A phenylalanine flanked by two prolines marks one edge of this site on ClpB, a Clp protein from Gammaproteobacteria. Around it lie proline-rich loops and helices that mix greasy and acidic side chains. The binder is an antibody Fv. Every structure and outcome here is a computed prediction, and none comes from an assay.

Target, possibly a single domain: MEHPLDVSQLEPPEPMERILGKLDELKAGDFLSVTHRREPFPLYPLIEQDGFRWRCIEESPALFRIYIWRVHDLRAEQLIP

Starting Fv: VH: QVQLQESGPGLVKPSETLSVTCTVSGGSVNDKYAEWGWIRQPPGKGLEWIGSIDYSGSTYYNPSLKSRVTISVDTSKNQFSLKLSSVTAADTAVYYCARIFSYYSKLSGRYYSGPIYHWGQGTLVTVSS VL: DIQMTQSPSTLSASVGDSVTITCRASQSISDNLAWYQQKPGKAPKLLIYKASYLQSGVPSRFSGSGSGTEFTLTISSLQPDDFATYYCQQYYSALLTFGQGTKLEIK

Numbering runs sequentially along each chain. Binder residues are marked VH or VL, and unmarked residues are the target's. Each mutant is built on and compared with the baseline, the best design so far.

## Mutant 1: VH 99 and 103

VH Arg99 to Trp comes with VH Tyr103 to Asp, both in CDR-H3. The arginine forms a salt bridge with Glu17, while the tyrosine lies against Leu20 and hydrogen-bonds to Asp50. Computed binding goes down, and the Fv cannot be placed reliably. Losing the bridge and putting an acid near Asp50 could each contribute.

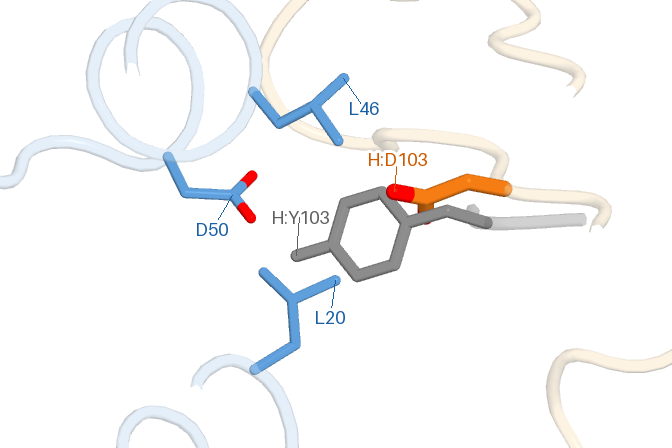
VH Tyr103 to Asp, overlaid on the baseline pose near Leu20, Leu46 and Asp50, with the old side chain gray, the new orange and target residues blue. Each close-up shows one of several predicted models, with close polar atoms joined by dashes; the description keeps to bonds found in a majority of the models.

## Mutant 2: VH 112

VH Tyr112 to Arg replaces a ring that rests on Leu46 and hydrogen-bonds to Gln49. Computed binding goes down, with no trustworthy pose. Arginine can donate hydrogen bonds but probably covers leucine less well.

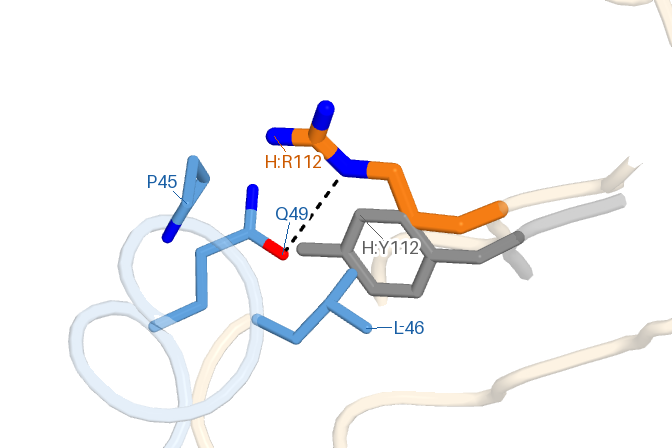
VH Tyr112 to Arg, with Pro45, Leu46 and Gln49.

## Mutant 3: VH 99 and 103

VH Arg99 to Tyr and VH Tyr103 to Gly remove the partners of Glu17 and of Leu20 and Asp50, respectively. Down goes computed binding, and the docking is uncertain. Lost charge pairing or lost ring contact may be responsible.

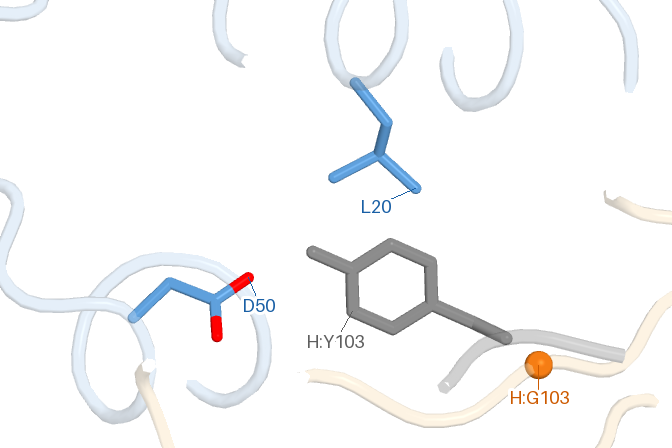
VH Tyr103 to Gly, overlaid on the baseline pose beside Leu20 and Asp50.

## Mutant 4: VH 110

VH Arg110 to Leu changes a residue with no lasting hold on the target. Computed binding nevertheless goes down, and the pose is unsettled. The contacts offer no explanation.

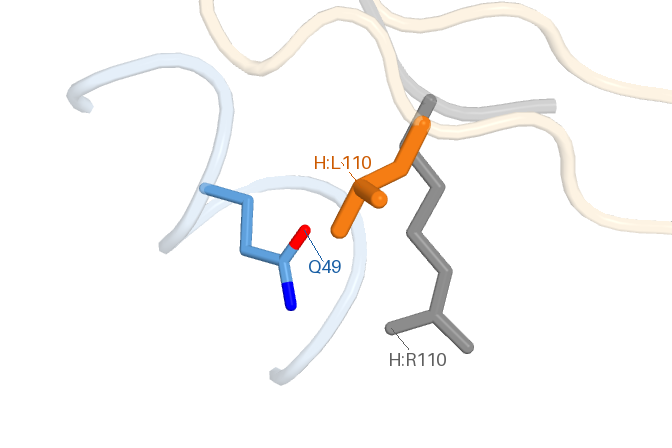
VH Arg110 to Leu, with Gln49.

## Mutant 5: VH 117 and VL 55

VH Tyr117 to Leu is paired with VL Gln55 to Arg. The tyrosine sits against Pro12 and Pro13, the glutamine against Pro12. Computed binding goes down, leaving no dependable placement. Prolines stack well on aromatic faces, so the missing ring is a suspect, as is the new charge.

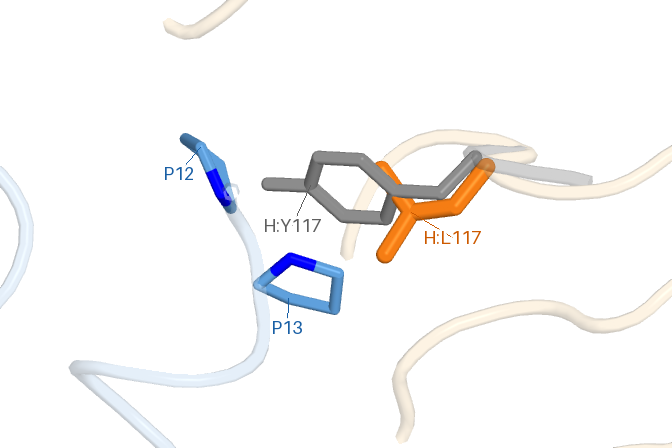
VH Tyr117 to Leu, overlaid on the baseline pose at Pro12 and Pro13.

## Mutant 6: VH 33 and VL 56

VH Tyr33 to Leu removes a ring from Glu17 and Leu20, and VL Ser56 to Val alters a residue that touches Pro12 and hydrogen-bonds to Glu11. Together they send computed binding down, and the complex is poorly defined. Valine cannot keep that side-chain bond, though either edit could matter.

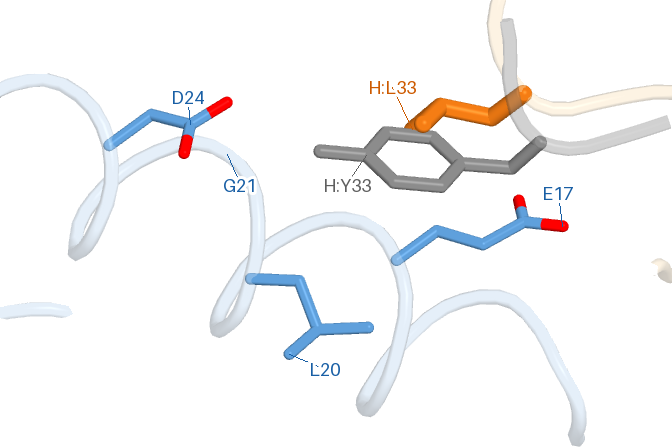
VH Tyr33 to Leu, overlaid on the baseline pose near Glu17, Leu20, Gly21 and Asp24.

## Mutant 7: VH 33

VH Tyr33 to Ile tests the contact with Glu17 and Leu20 alone. Computed binding goes down, again without a secure pose. Hydrophobicity seems insufficient here, and the helix probably suits tyrosine's reach and flat face.

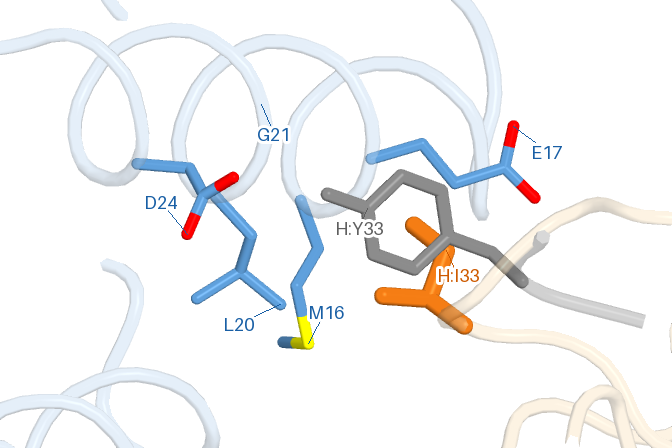
VH Tyr33 to Ile, with Met16, Glu17, Leu20, Gly21 and Asp24.

## Mutant 8: VH 107 and 117

VH Leu107 to Tyr changes a neighbor of Asp50, while VH Tyr117 to Ile takes the ring off Pro12 and Pro13. For this pair, computed binding goes down and the orientation is doubtful. Crowding at Asp50 and lost proline stacking are both plausible.

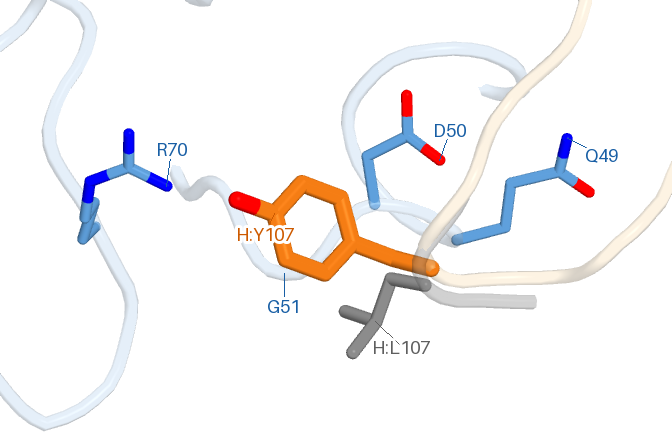
VH Leu107 to Tyr, with Gln49, Asp50, Gly51 and Arg70.

## Mutant 9: VH 117

VH Tyr117 to Phe removes only the hydroxyl from the ring against Pro12 and Pro13. Computed binding goes up sharply, and this becomes the baseline. The ring still meets both prolines. I infer that it keeps the stacking without the cost of burying a polar group.

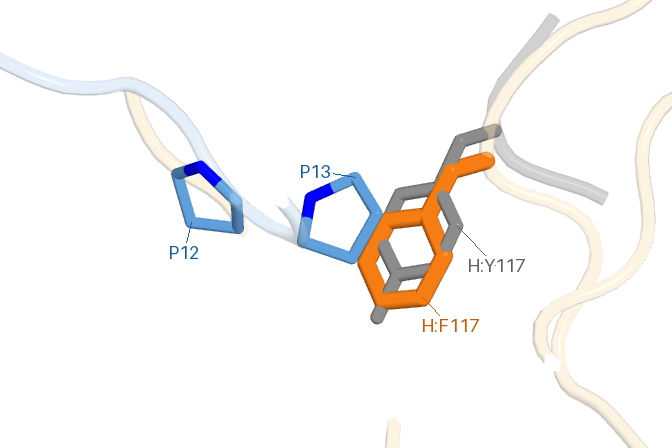
VH Tyr117 to Phe, with Pro12 and Pro13.

## Mutant 10: VL 53 and 54

VL Tyr53 to Arg comes with VL Leu54 to Ile. In the new baseline, the tyrosine contacts Arg38, Phe41 and Pro42 and hydrogen-bonds to the Glu39 backbone, while the leucine makes a backbone hydrogen bond with Arg38. Computed binding goes down a long way.

Both bonds survive, but the new arginine misses Phe41 and brings positive charge close to Arg38, a likely penalty. VL Tyr49 also loses Pro42, and VL Ser56 its bond to Arg37.

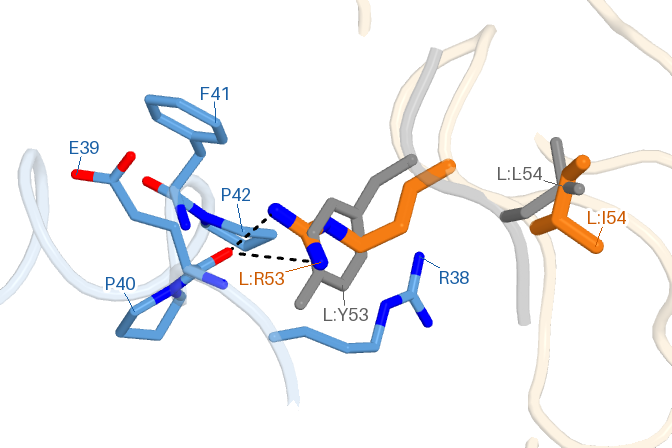
VL Tyr53 to Arg and VL Leu54 to Ile, with the stretch from Arg38 to Pro42.

## Mutant 11: VH 117 and VL 49

VH Phe117 to Tyr restores the hydroxyl by Pro12 and Pro13, and VL Tyr49 to Phe removes one from a framework residue touching Pro42. Computed binding goes down. Both rings keep their partners, but VL Ser56 slips off Pro12. The reversion could suffice to explain this, leaving the VL edit's effect unknown.

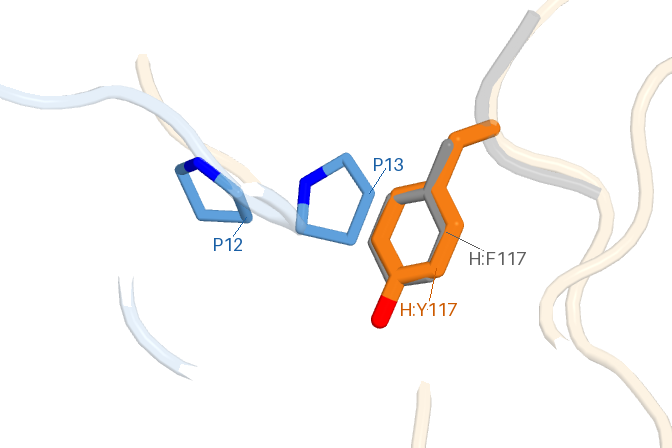
VH Phe117 to Tyr, with Pro12 and Pro13.

## Mutant 12: VH 33 and 108

VH Tyr33 to Asp is combined with VH Ser108 to Pro. The tyrosine covers Glu17 and Leu20 and now hydrogen-bonds to the Gly21 backbone, while the serine just grazes Gln49. Computed binding goes down steeply, and no convincing pose emerges. Aspartate loses the ring and may repel Glu17, and proline could distort CDR-H3.

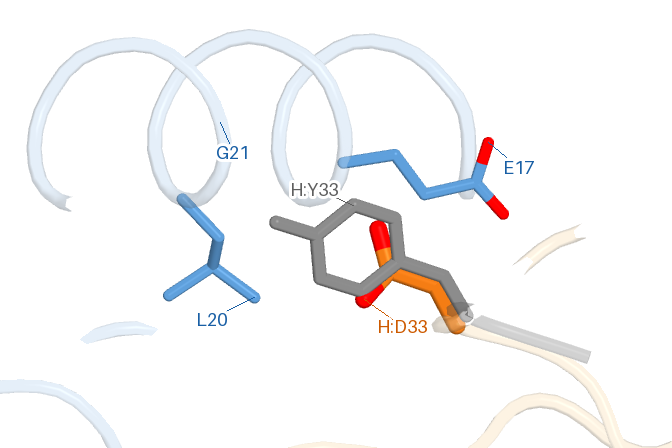
VH Tyr33 to Asp, overlaid on the baseline pose near Glu17, Leu20 and Gly21.

## Mutant 13: VH 105

VH Ser105 to Arg replaces a hydrogen-bond partner of Asp50. Computed binding holds about level, so the baseline stays. The arginine bonds to Gln49 instead, VH Phe101 gains Pro13, and VH Lys106 forms a salt bridge with Asp24. Gains and losses apparently cancel.

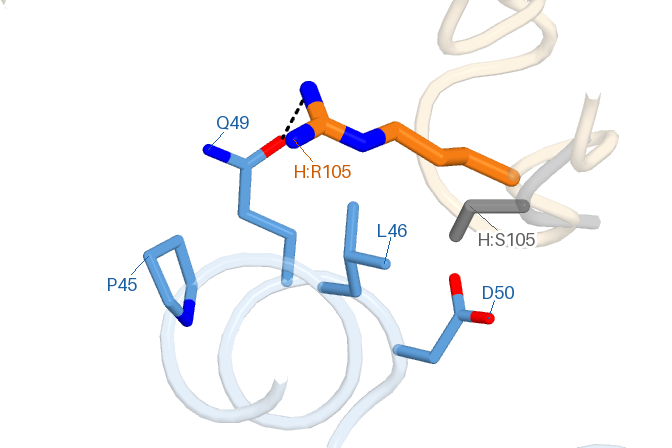
VH Ser105 to Arg, with Pro45, Leu46, Gln49 and Asp50.

## Mutant 14: VH 117 and 118

VH Phe117 to Tyr and VH His118 to Trp both alter residues on Pro13, the former also touching Pro12. Computed binding goes down markedly. The proline contacts persist, but VL Tyr49 trades Pro42 for a hydrogen bond to Arg38, and VL Tyr53 loses Arg38 and the Glu39 backbone. Besides the hydroxyl's likely cost, the extra bulk may shift VL.

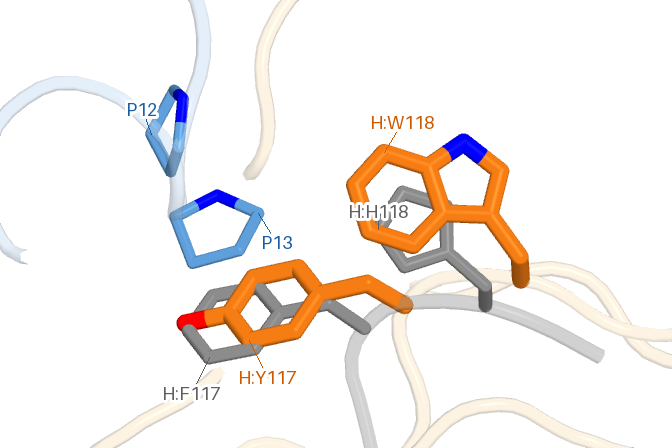
VH Phe117 to Tyr and VH His118 to Trp, with Pro12 and Pro13.

## Mutant 15: VH 103 and VL 52

VH Tyr103 to Trp accompanies VL Ser52 to Glu. The tyrosine now lies on Leu20 and Leu46 while bonding to Asp50, and the serine has no stable contact. Computed binding goes down by a wide margin. Tryptophan touches those same residues but lacks the hydrogen bond, a plausible cause. The glutamate finds no steady partner, though its charge could matter.

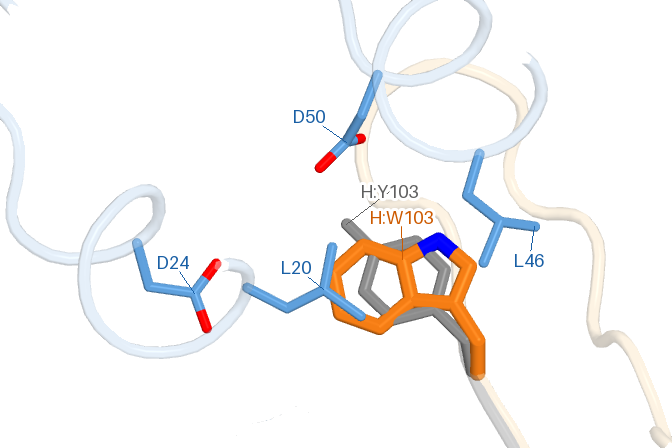
VH Tyr103 to Trp, with Leu20, Asp24, Leu46 and Asp50.

## Mutant 16: VH 108 and VL 55

VH Ser108 to Thr changes a faint contact with Gln49, and VL Gln55 to Asn shortens a side chain against Pro12. Computed binding goes up, and both edits join the baseline. Threonine skims Gln49, asparagine only brushes Pro12 and Arg38, and VH Phe101 gains Pro13. The Fv may seat better, but neither edit can be credited alone.

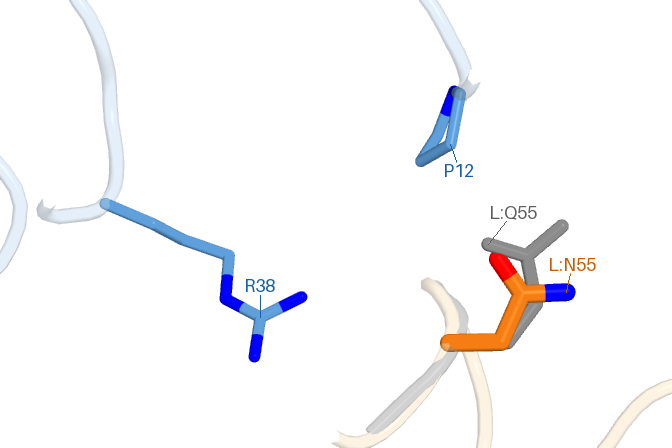
VL Gln55 to Asn, with Pro12 and Arg38.

## Mutant 17: VH 104 and 111

VH Tyr104 to Arg comes with VH Tyr111 to Leu. The first tyrosine scarcely reaches Asp50, and the second has no consistent contact. Computed binding goes up, and both edits are kept. Neither new residue steadily touches the target, but VH Lys106 gains a backbone hydrogen bond with Asp50. A change in loop shape, or added positive charge near an acidic surface, might explain it.

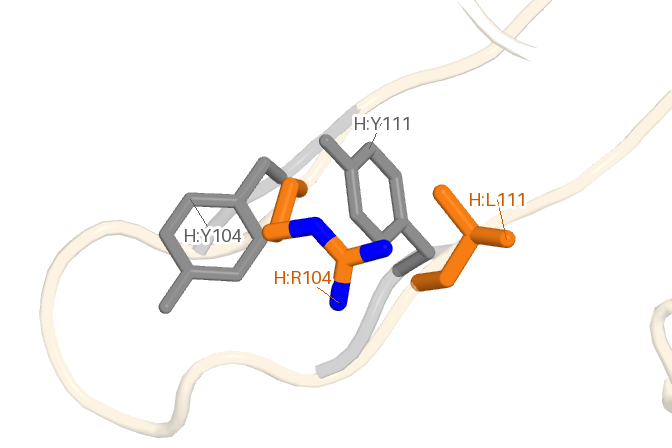
VH Tyr104 to Arg and VH Tyr111 to Leu, with no target residue near enough to draw.

## What the target wants

Mutant 17 is the best design overall, with VH Arg104, Thr108, Leu111 and Phe117 and VL Asn55. Its computed binding is far above the starting design's, and its interface is confidently modelled.

Final Fv: VH: QVQLQESGPGLVKPSETLSVTCTVSGGSVNDKYAEWGWIRQPPGKGLEWIGSIDYSGSTYYNPSLKSRVTISVDTSKNQFSLKLSSVTAADTAVYYCARIFSYRSKLTGRLYSGPIFHWGQGTLVTVSS VL: DIQMTQSPSTLSASVGDSVTITCRASQSISDNLAWYQQKPGKAPKLLIYKASYLNSGVPSRFSGSGSGTEFTLTISSLQPDDFATYYCQQYYSALLTFGQGTKLEIK

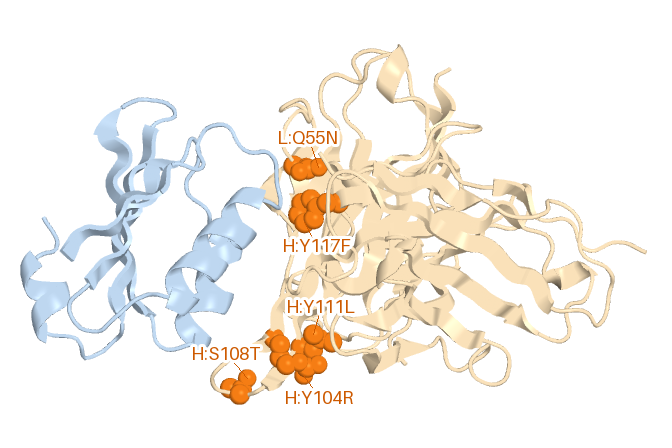
The final complex, with the target pale blue, the binder pale orange and side chains that differ from the start as orange spheres.

The predictions favor aromatic rings on the prolines and leucines. The clearest preference is phenylalanine at VH 117, over Pro12 and Pro13. Tyrosine is favored where polar partners adjoin the greasy surface: VH 33 at Leu20, Gly21 and Asp24, VH 103 at Leu20, Leu46 and Asp50, VH 112 at Leu46 and Gln49, and VL 53 along Arg38 to Pro42. VH Phe101, never edited, spans Pro13, Met16, Glu17 and Leu46.

The acidic helices are modelled with positive partners, VH Arg99 for Glu17 and VH Lys32 and Lys106 for Asp24, while VL Ser56 bonds to Glu11 and Arg37.

The predictions discourage replacing the contact rings with aliphatic or charged side chains. On the less certain evidence of paired edits, they also discourage acids near Glu17 or Asp50, positive charge beside Arg38, and tryptophan at VH 103 or 118. Peripheral CDR-H3 positions are worth exploring, though edits there can send computed binding either way.